Substitutions in a minibinder designed against a Rothia antitoxin VbhA domain

A lone phenylalanine lay within the largely helical site studied here, on an antitoxin VbhA domain-containing protein from Rothia. The binder was an 87-residue miniprotein. All structures were predicted, and each effect was inferred by comparing the modelled interfaces, with nothing measured.

Target sequence, possibly one domain of the protein: MSQSDMFDLDKRWPDLFDRLDPAQRRSVIQTLASSWLEGDRPDREDVKDFVDLSCGVISEEEYSRRSLEKARRIEAKNKAEKLS

Starting binder: SLRAQLRRLARRFVREYAEFGPELDEEFLEELQRDFPREARKIIREFFDDDDDDDEEEEEEAKQQLNAALFGFRQRLRKVLRERRRQ

Predicted structure:
């Protein structure tokens, strides 16, 4: 019910942040807080992909591919609603 | 160089997202293309305007700032697509 302040994001999904060193962790938290201030509400999948990019588990190209797939899923839902 | 990498990523990002262009406001796409290079320059200025010669540590921090800008732009595109769904 109550929304935590934007600095509790690492407590929402602590398992994702465990792989980050302190500098990476700070950078990720600052990025998510900035996104929050702009009105975005990233979900767990968004945060996981960004963490994977930040710690080098995936390449920038793979991160981009995953991001495009998410956009296409949204577009597919838009099309499904129009076809009814 | 890092600046060249940022420019290349920005152009690729805009090109990849242009497939959604007919369904996005043309003005939003133009702002994205215009604002992405400016955001990259801001990151470079914050991390490379000091007279610090510690290149390895600064390069890694700049890479993380590049990733942060990329995250923000991709989240913004998806937010616009979600909002268009209500129309």
């Amino acid at each position: 019910m109550s929304q935590s302040d934007m600095f509790d994001l690492d407590k929402r999904w602590p398992d994702l942040f465990d792989r980050l060193d302190p500098a990476q962790r700070r950078s990720v938290i600052q990025t998510l807080a900035s996104s929050w201030l702009e009105g975005d509400r990233p979900d767990r999948e968004d945060v996981k992909d960004f963490v994977d990019l930040s710690c080098g588990v995936i390449s920038e190209e793979e991160y981009s591919r995953r991001s495009l797939e998410k956009a296409r899923r949204i577009e597919a839902k838009n099309k499904a609603e129009k076809l009814s | 160089s890092l600046r060249a990498q940022l420019r290349r990523l920005a152009r690729r990002f805009v090109r990849e997202y242009a497939e959604f262009g007919p369904e996005l406001d043309e003005e939003f796409l133009e702002e994205l293309q215009r604002d992405f290079p400016r955001e990259a320059r801001k990151i470079i200025r914050e991390f490379f305007d000091d007279d610090d010669d510690d290149d390895e540590e600064e390069e890694e921090e700049a890479k993380q700032q590049l990733n942060a800008a990329l995250f923000g732009f991709r989240q913004r595109l998806r937010k616009v697509l979600r909002e268009r769904r209500r129309q």

That phenylalanine, target Phe50, initially met Phe71 on the binder's third helix, while the binder's first helix lay along the target between Glu60 and Glu75. Each trial was built on and compared with the reference, the best design up to that point. All substitutions were in the binder.

Trial 1. Asn67→Ala was predicted to strengthen binding. Both side chains, on the third helix, packed against target Leu53, and binder Gln64 gained a hydrogen bond to the backbone of target Ser54. A small, helix-favoring methyl group probably suited the leucine better than a polar amide did. This design became the reference.

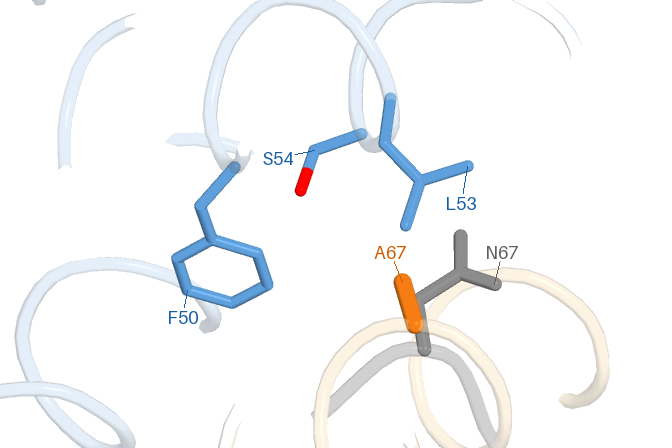
Asn67→Ala beside target Phe50, Leu53 and Ser54, with the old side chain gray, the new one orange and target residues blue. Each close-up shows one of several predicted models, with close polar atoms joined by dashes; the discussion ignores those that don't recur across predictions.

Trial 2. Lys79→Arg was predicted to be tolerated, with no real gain or loss. On the third helix, lysine had hydrogen-bonded to the backbone of target Glu38, whereas arginine lay against target Gly39 and formed a salt bridge with Asp40. Either cation apparently suited this acidic stretch, and the reference stood.

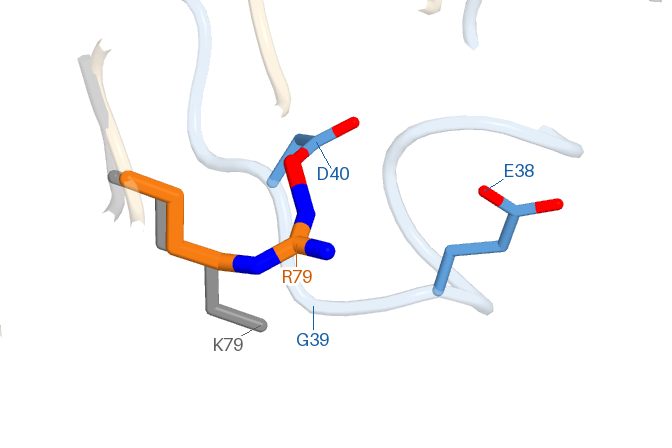
Lys79→Arg near target Glu38, Gly39 and Asp40.

Trial 3. With Phe71→Leu + Lys79→Arg, the modelled interaction got weaker. Phe71 had touched target Thr31, Leu32, Pro42 and Phe50, of which leucine kept only Phe50, while Arg79 again paired with target Asp40. Since the arginine alone had been neutral, loss of the aromatic ring was the likelier cause. Neither substitution was kept.

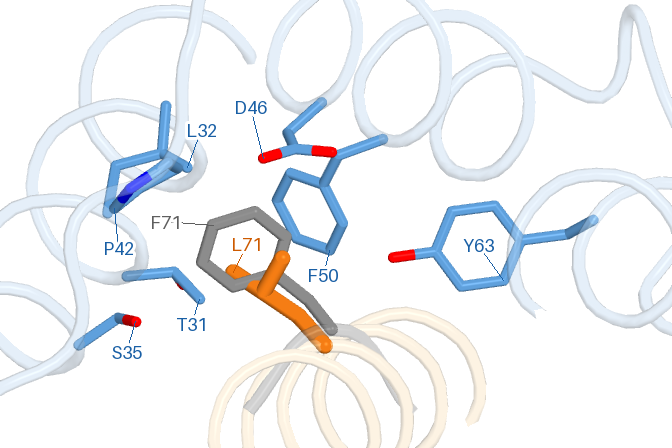
Phe71→Leu among target Thr31, Leu32, Pro42 and Phe50.

Trial 4. Arg12→Lys + Leu77→Val was expected neither to help nor to hurt. Position 12, on the first helix, only grazed target Glu61 and Ser64 with either residue, and valine on the third helix gave up a marginal contact with target Ala71. These conservative changes preserved charge and hydrophobicity, which may explain the small effect. The reference was unchanged.

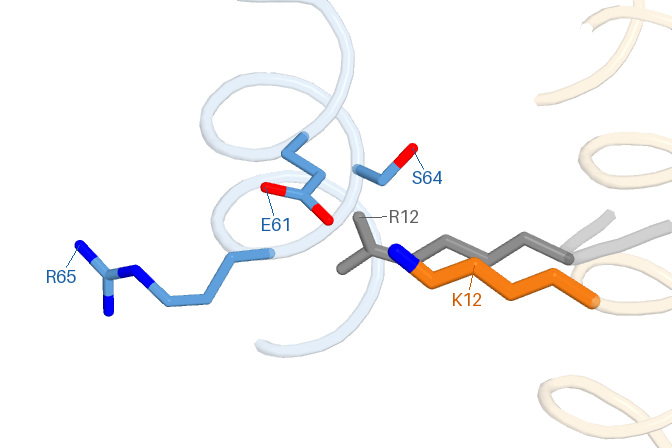
Arg12→Lys near target Glu61, Ser64 and Arg65.

Trial 5. Gly72→Arg + Lys79→Arg was predicted to be advantageous. Glycine had made no lasting contact, and the new Arg72 merely brushed target Thr31. Arg79 traded lysine's backbone hydrogen bond for packing on target Gly39 and Asp40 and a salt bridge to the latter. Trial 2 suggested that the gain needed Arg72, alone or with Arg79, perhaps because replacing glycine steadied the third helix. Both substitutions were carried forward.

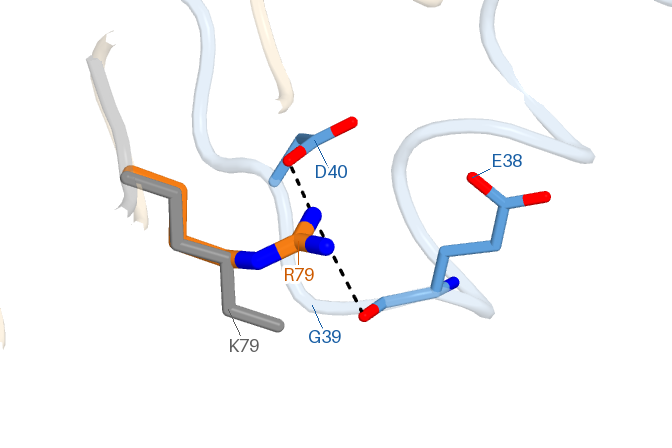
Lys79→Arg, made together with Gly72→Arg, beside target Glu38, Gly39 and Asp40.

Trial 6. Leu77→Asn was expected to hurt badly. Only a faint contact with target Ala71 was lost at this position, too little to explain the result, although binder Glu23 also lost its hydrogen bond to target Asn78. Because valine had been tolerated in trial 4, the binder may have needed a hydrophobic residue here for its own packing. Leucine was retained.

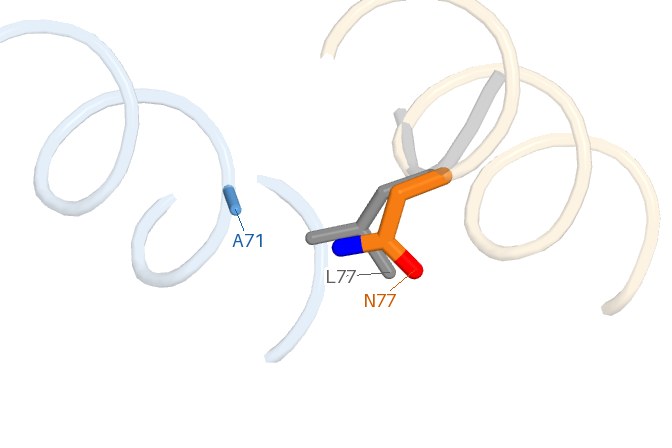
Leu77→Asn near target Ala71.

Trial 7. Glu60→Lys left predicted binding about the same. On the binder's third helix, glutamate had hydrogen-bonded to target Gln24, while lysine packed against that residue and formed a salt bridge with target Asp21. One polar contact seemed to substitute for another, and the charge reversal was not adopted.

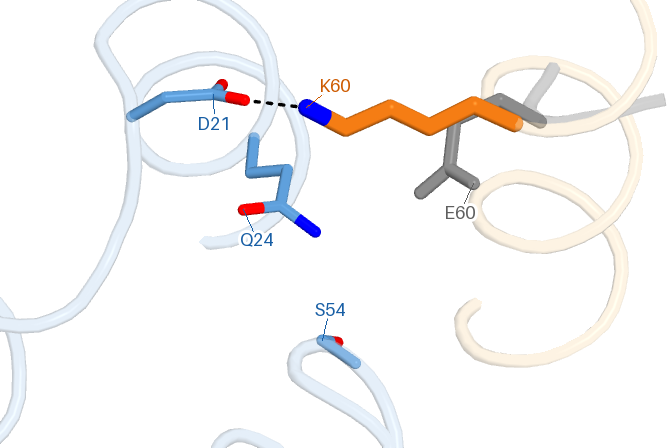
Binder Glu60→Lys near target Asp21, Gln24 and Ser54.

Trial 8. The modelled interaction got weaker with Leu9→Tyr. Leucine, on the first helix, had rested against target Glu60, which tyrosine hardly reached despite its greater size. The rigid ring possibly fitted this position less well, and it was discarded.

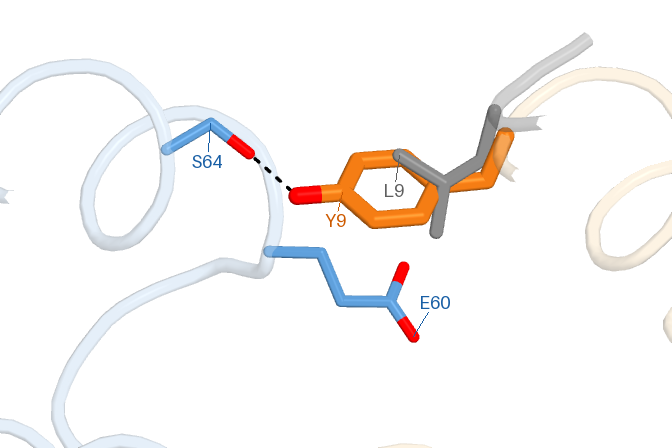
Leu9→Tyr near target Glu60 and Ser64.

Trial 9. Arg12→Met + Arg78→His was predicted to weaken binding. Methionine packed on target Glu61 and Ser64 but lacked the salt bridge that Arg12 made to target Glu60 in this reference. Histidine, on the third helix, kept the packing on target Lys70, Ala71 and Ile74 and hydrogen-bonded to the Ser67 backbone, but lost the salt bridge to Asp46. Removing positive charge opposite acidic residues was a plausible cause, though the two effects could not be separated. Both arginines stayed.

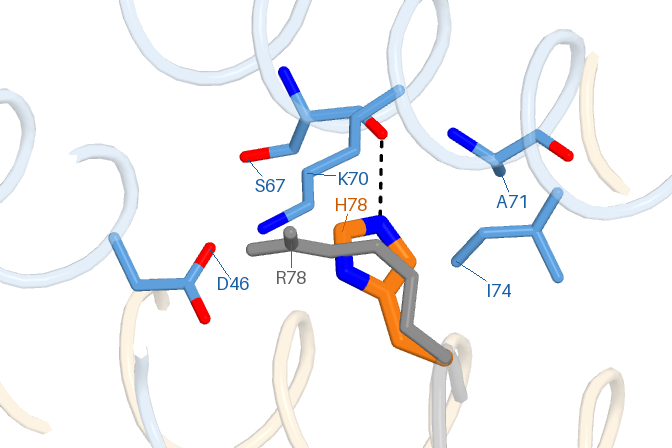
Arg78→His among target Asp46, Ser67, Lys70, Ala71 and Ile74.

Trial 10. Phe71→Gln + Arg74→Lys was predicted to be severely damaging. The complex could no longer be modelled reliably, so the new contacts were unknown. Phe71 had filled the patch around target Phe50, while binder Arg74, one helical turn away, had packed on target Tyr63, Ser64 and Ser67 and hydrogen-bonded to Ser64. A polar amide and a shorter cation probably served these surfaces poorly, but neither could be blamed alone. The pair was dropped.

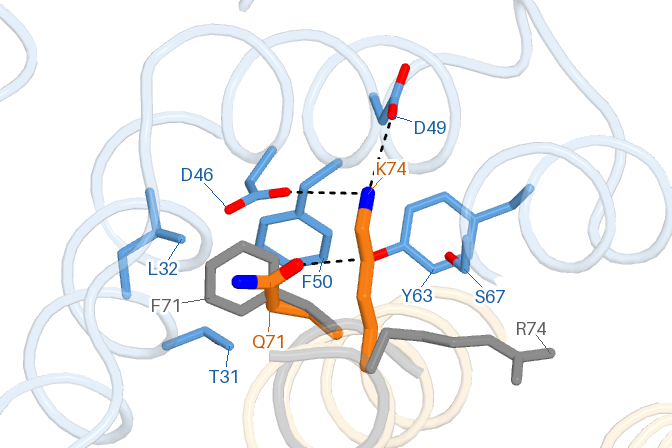
Phe71→Gln + Arg74→Lys near target Thr31, Leu32, Asp46, Phe50, Tyr63 and Ser67.

Trial 11. Leu9→Pro was expected to hurt. Proline still packed on target Glu60, so the local contact did not explain the decline. Lacking a backbone amide hydrogen, it may have distorted the first helix. As with tyrosine, leucine appeared the better fit and remained.

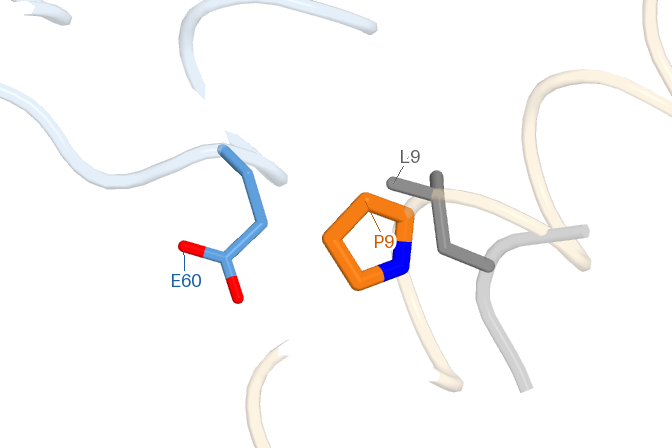
Leu9→Pro beside target Glu60.

Trial 12. Phe71→Leu, made on its own, was predicted to weaken binding. Leucine held on to target Thr31, Leu32 and Phe50 but no longer reached Ser35 or Pro42. Together with trials 3 and 10, this suggested that the patch needed the breadth of an aromatic ring as well as hydrophobicity. Phe71 was kept.

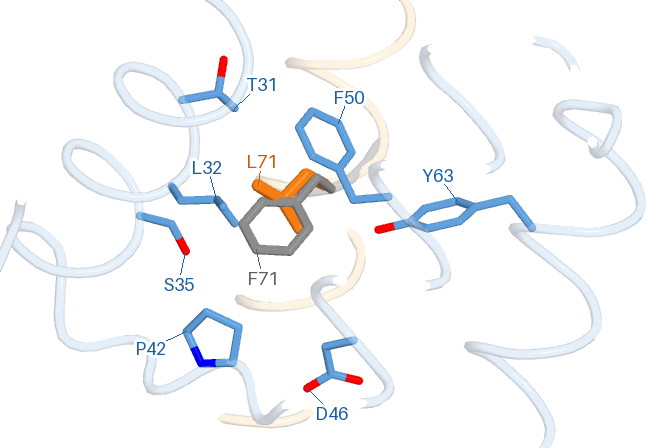
Phe71→Leu among target Thr31, Leu32, Ser35, Pro42 and Phe50.

Trial 13. With Phe20→Leu, the modelled interaction got much stronger. Phenylalanine, on the first helix, had packed on target Leu68, Ala71, Arg72 and Glu75, yet leucine made no persistent target contact. Instead the binder shifted, and its Leu9, Arg12 and Glu16 lost their contacts. On its second helix, Glu30 and Gln33 now packed on target Leu68, and Glu30 formed a salt bridge with target Arg72. The ring may have held the binder in a less favorable orientation. This design became the reference.

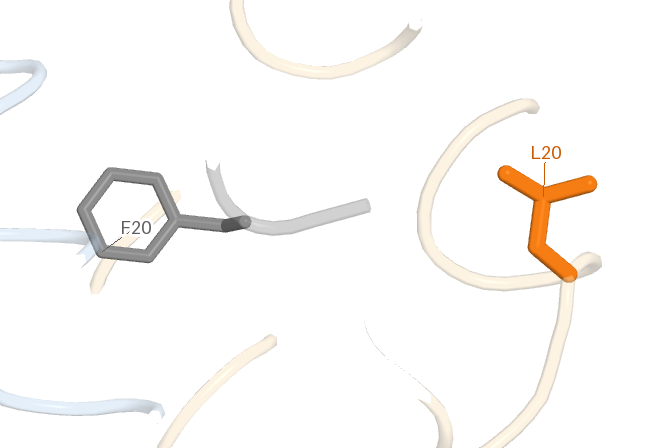
Phe20→Leu, with the old binder laid onto the new pose and no target residue near enough to be drawn.

Trial 14. Leu70→Met was predicted to weaken binding sharply. Leucine, on the third helix, had nestled against target Leu53, Glu60 and Tyr63, whereas methionine found no stable partner. The binder's Glu30 and Gln33 contacts also vanished as first-helix contacts returned. The compact, branched leucine probably held this arrangement better than a flexible chain could, and it was retained.

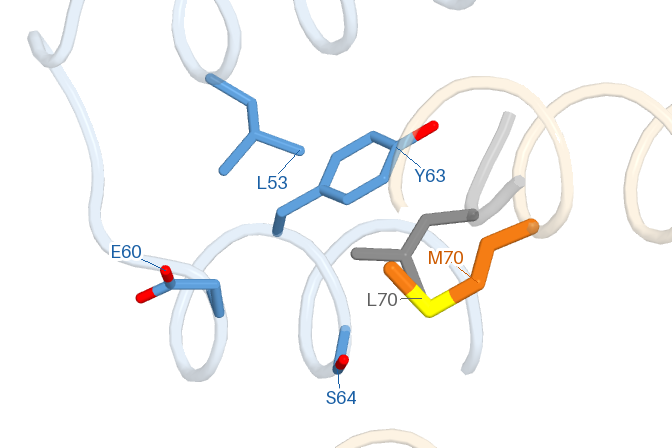
Leu70→Met near target Leu53, Glu60, Tyr63 and Ser64.

Trial 15. Ala40→Val was expected to hurt considerably. Neither residue, on the second helix, made lasting contact with the target, but the neighboring binder Arg41 lost its salt bridge to target Glu60. The bulkier, β-branched valine may have disturbed the helix or its packing within the binder. Alanine stayed.

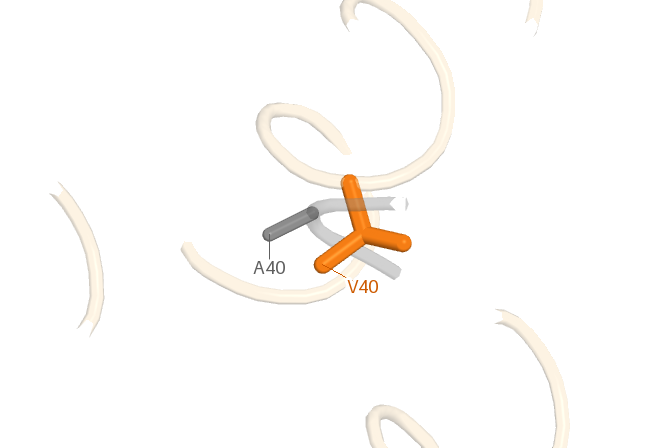
Ala40→Val, with no target residue near enough to be drawn.

Trial 16. Arg41→Leu was predicted to be highly damaging. This second-helix position lost its salt bridge to target Glu60, and leucine made no contact in its place. Binder Glu30 and Gln33 again disengaged, while binder Phe13 and Glu16 moved onto target Leu68. The charge pair thus seemed to help secure the second helix against the target. The reference was unchanged.

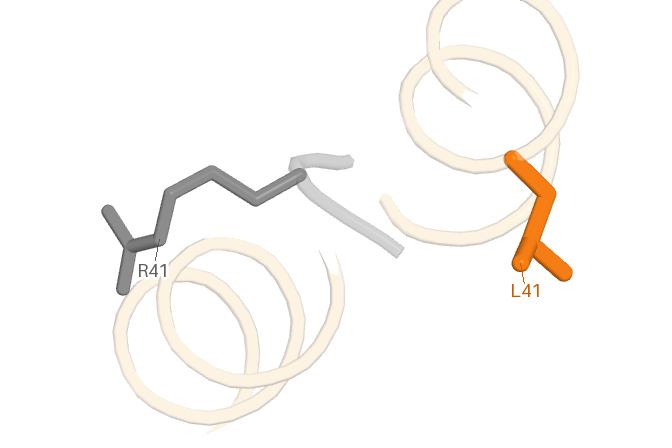
Binder Arg41→Leu, with the old binder laid onto the new pose and no target residue near enough to be drawn.

The best design overall came from trial 13 and carried Phe20→Leu + Asn67→Ala + Gly72→Arg + Lys79→Arg. Its interface was modelled with confidence, and its predicted binding was far stronger than that of the starting design.

Final binder: SLRAQLRRLARRFVREYAELGPELDEEFLEELQRDFPREARKIIREFFDDDDDDDEEEEEEAKQQLAAALFRFRQRLRRVLRERRRQ

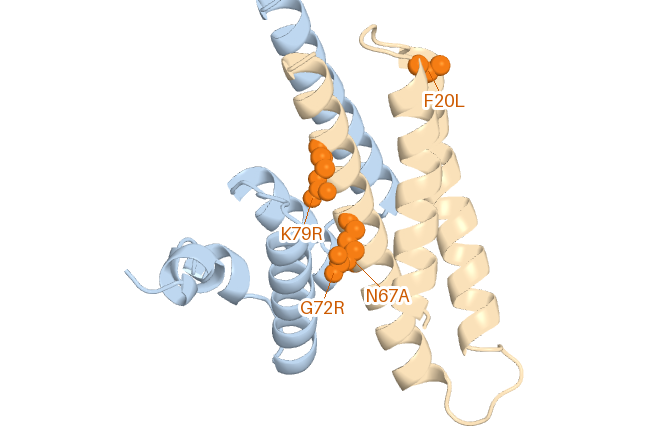
The final complex, with the target pale blue, the binder pale orange and side chains that differ from the start as orange spheres.

For this target, the predictions favored a helix with a well-fitted hydrophobic center. Binder position 71 called for an aromatic ring against target Thr31, Leu32, Pro42 and Phe50, position 70 for leucine against Leu53 and Tyr63, and position 67 for a small nonpolar residue beside Leu53.

Around this center, the favored design matched the target's acidic residues with arginines. Binder Arg72 and Arg76 paired with target Glu38, Arg79 with Asp40, Arg74 with Asp46 and Asp49, and Arg78 with Asp43 and Asp46, although their individual contributions were mostly unresolved. On the binder's second helix, the predictions favored Arg41 opposite target Glu60, in a pose that also set binder Glu26 and Glu30 against target Arg72 and covered target Leu68.

Away from the contact surface, the models preferred leucine to phenylalanine at binder position 20, alanine at 40 and a hydrophobic residue at 77. They argued against a smaller or polar residue at 71, methionine at 70, loss of the charge at 41 and, in the earlier pose, tyrosine or proline at 9.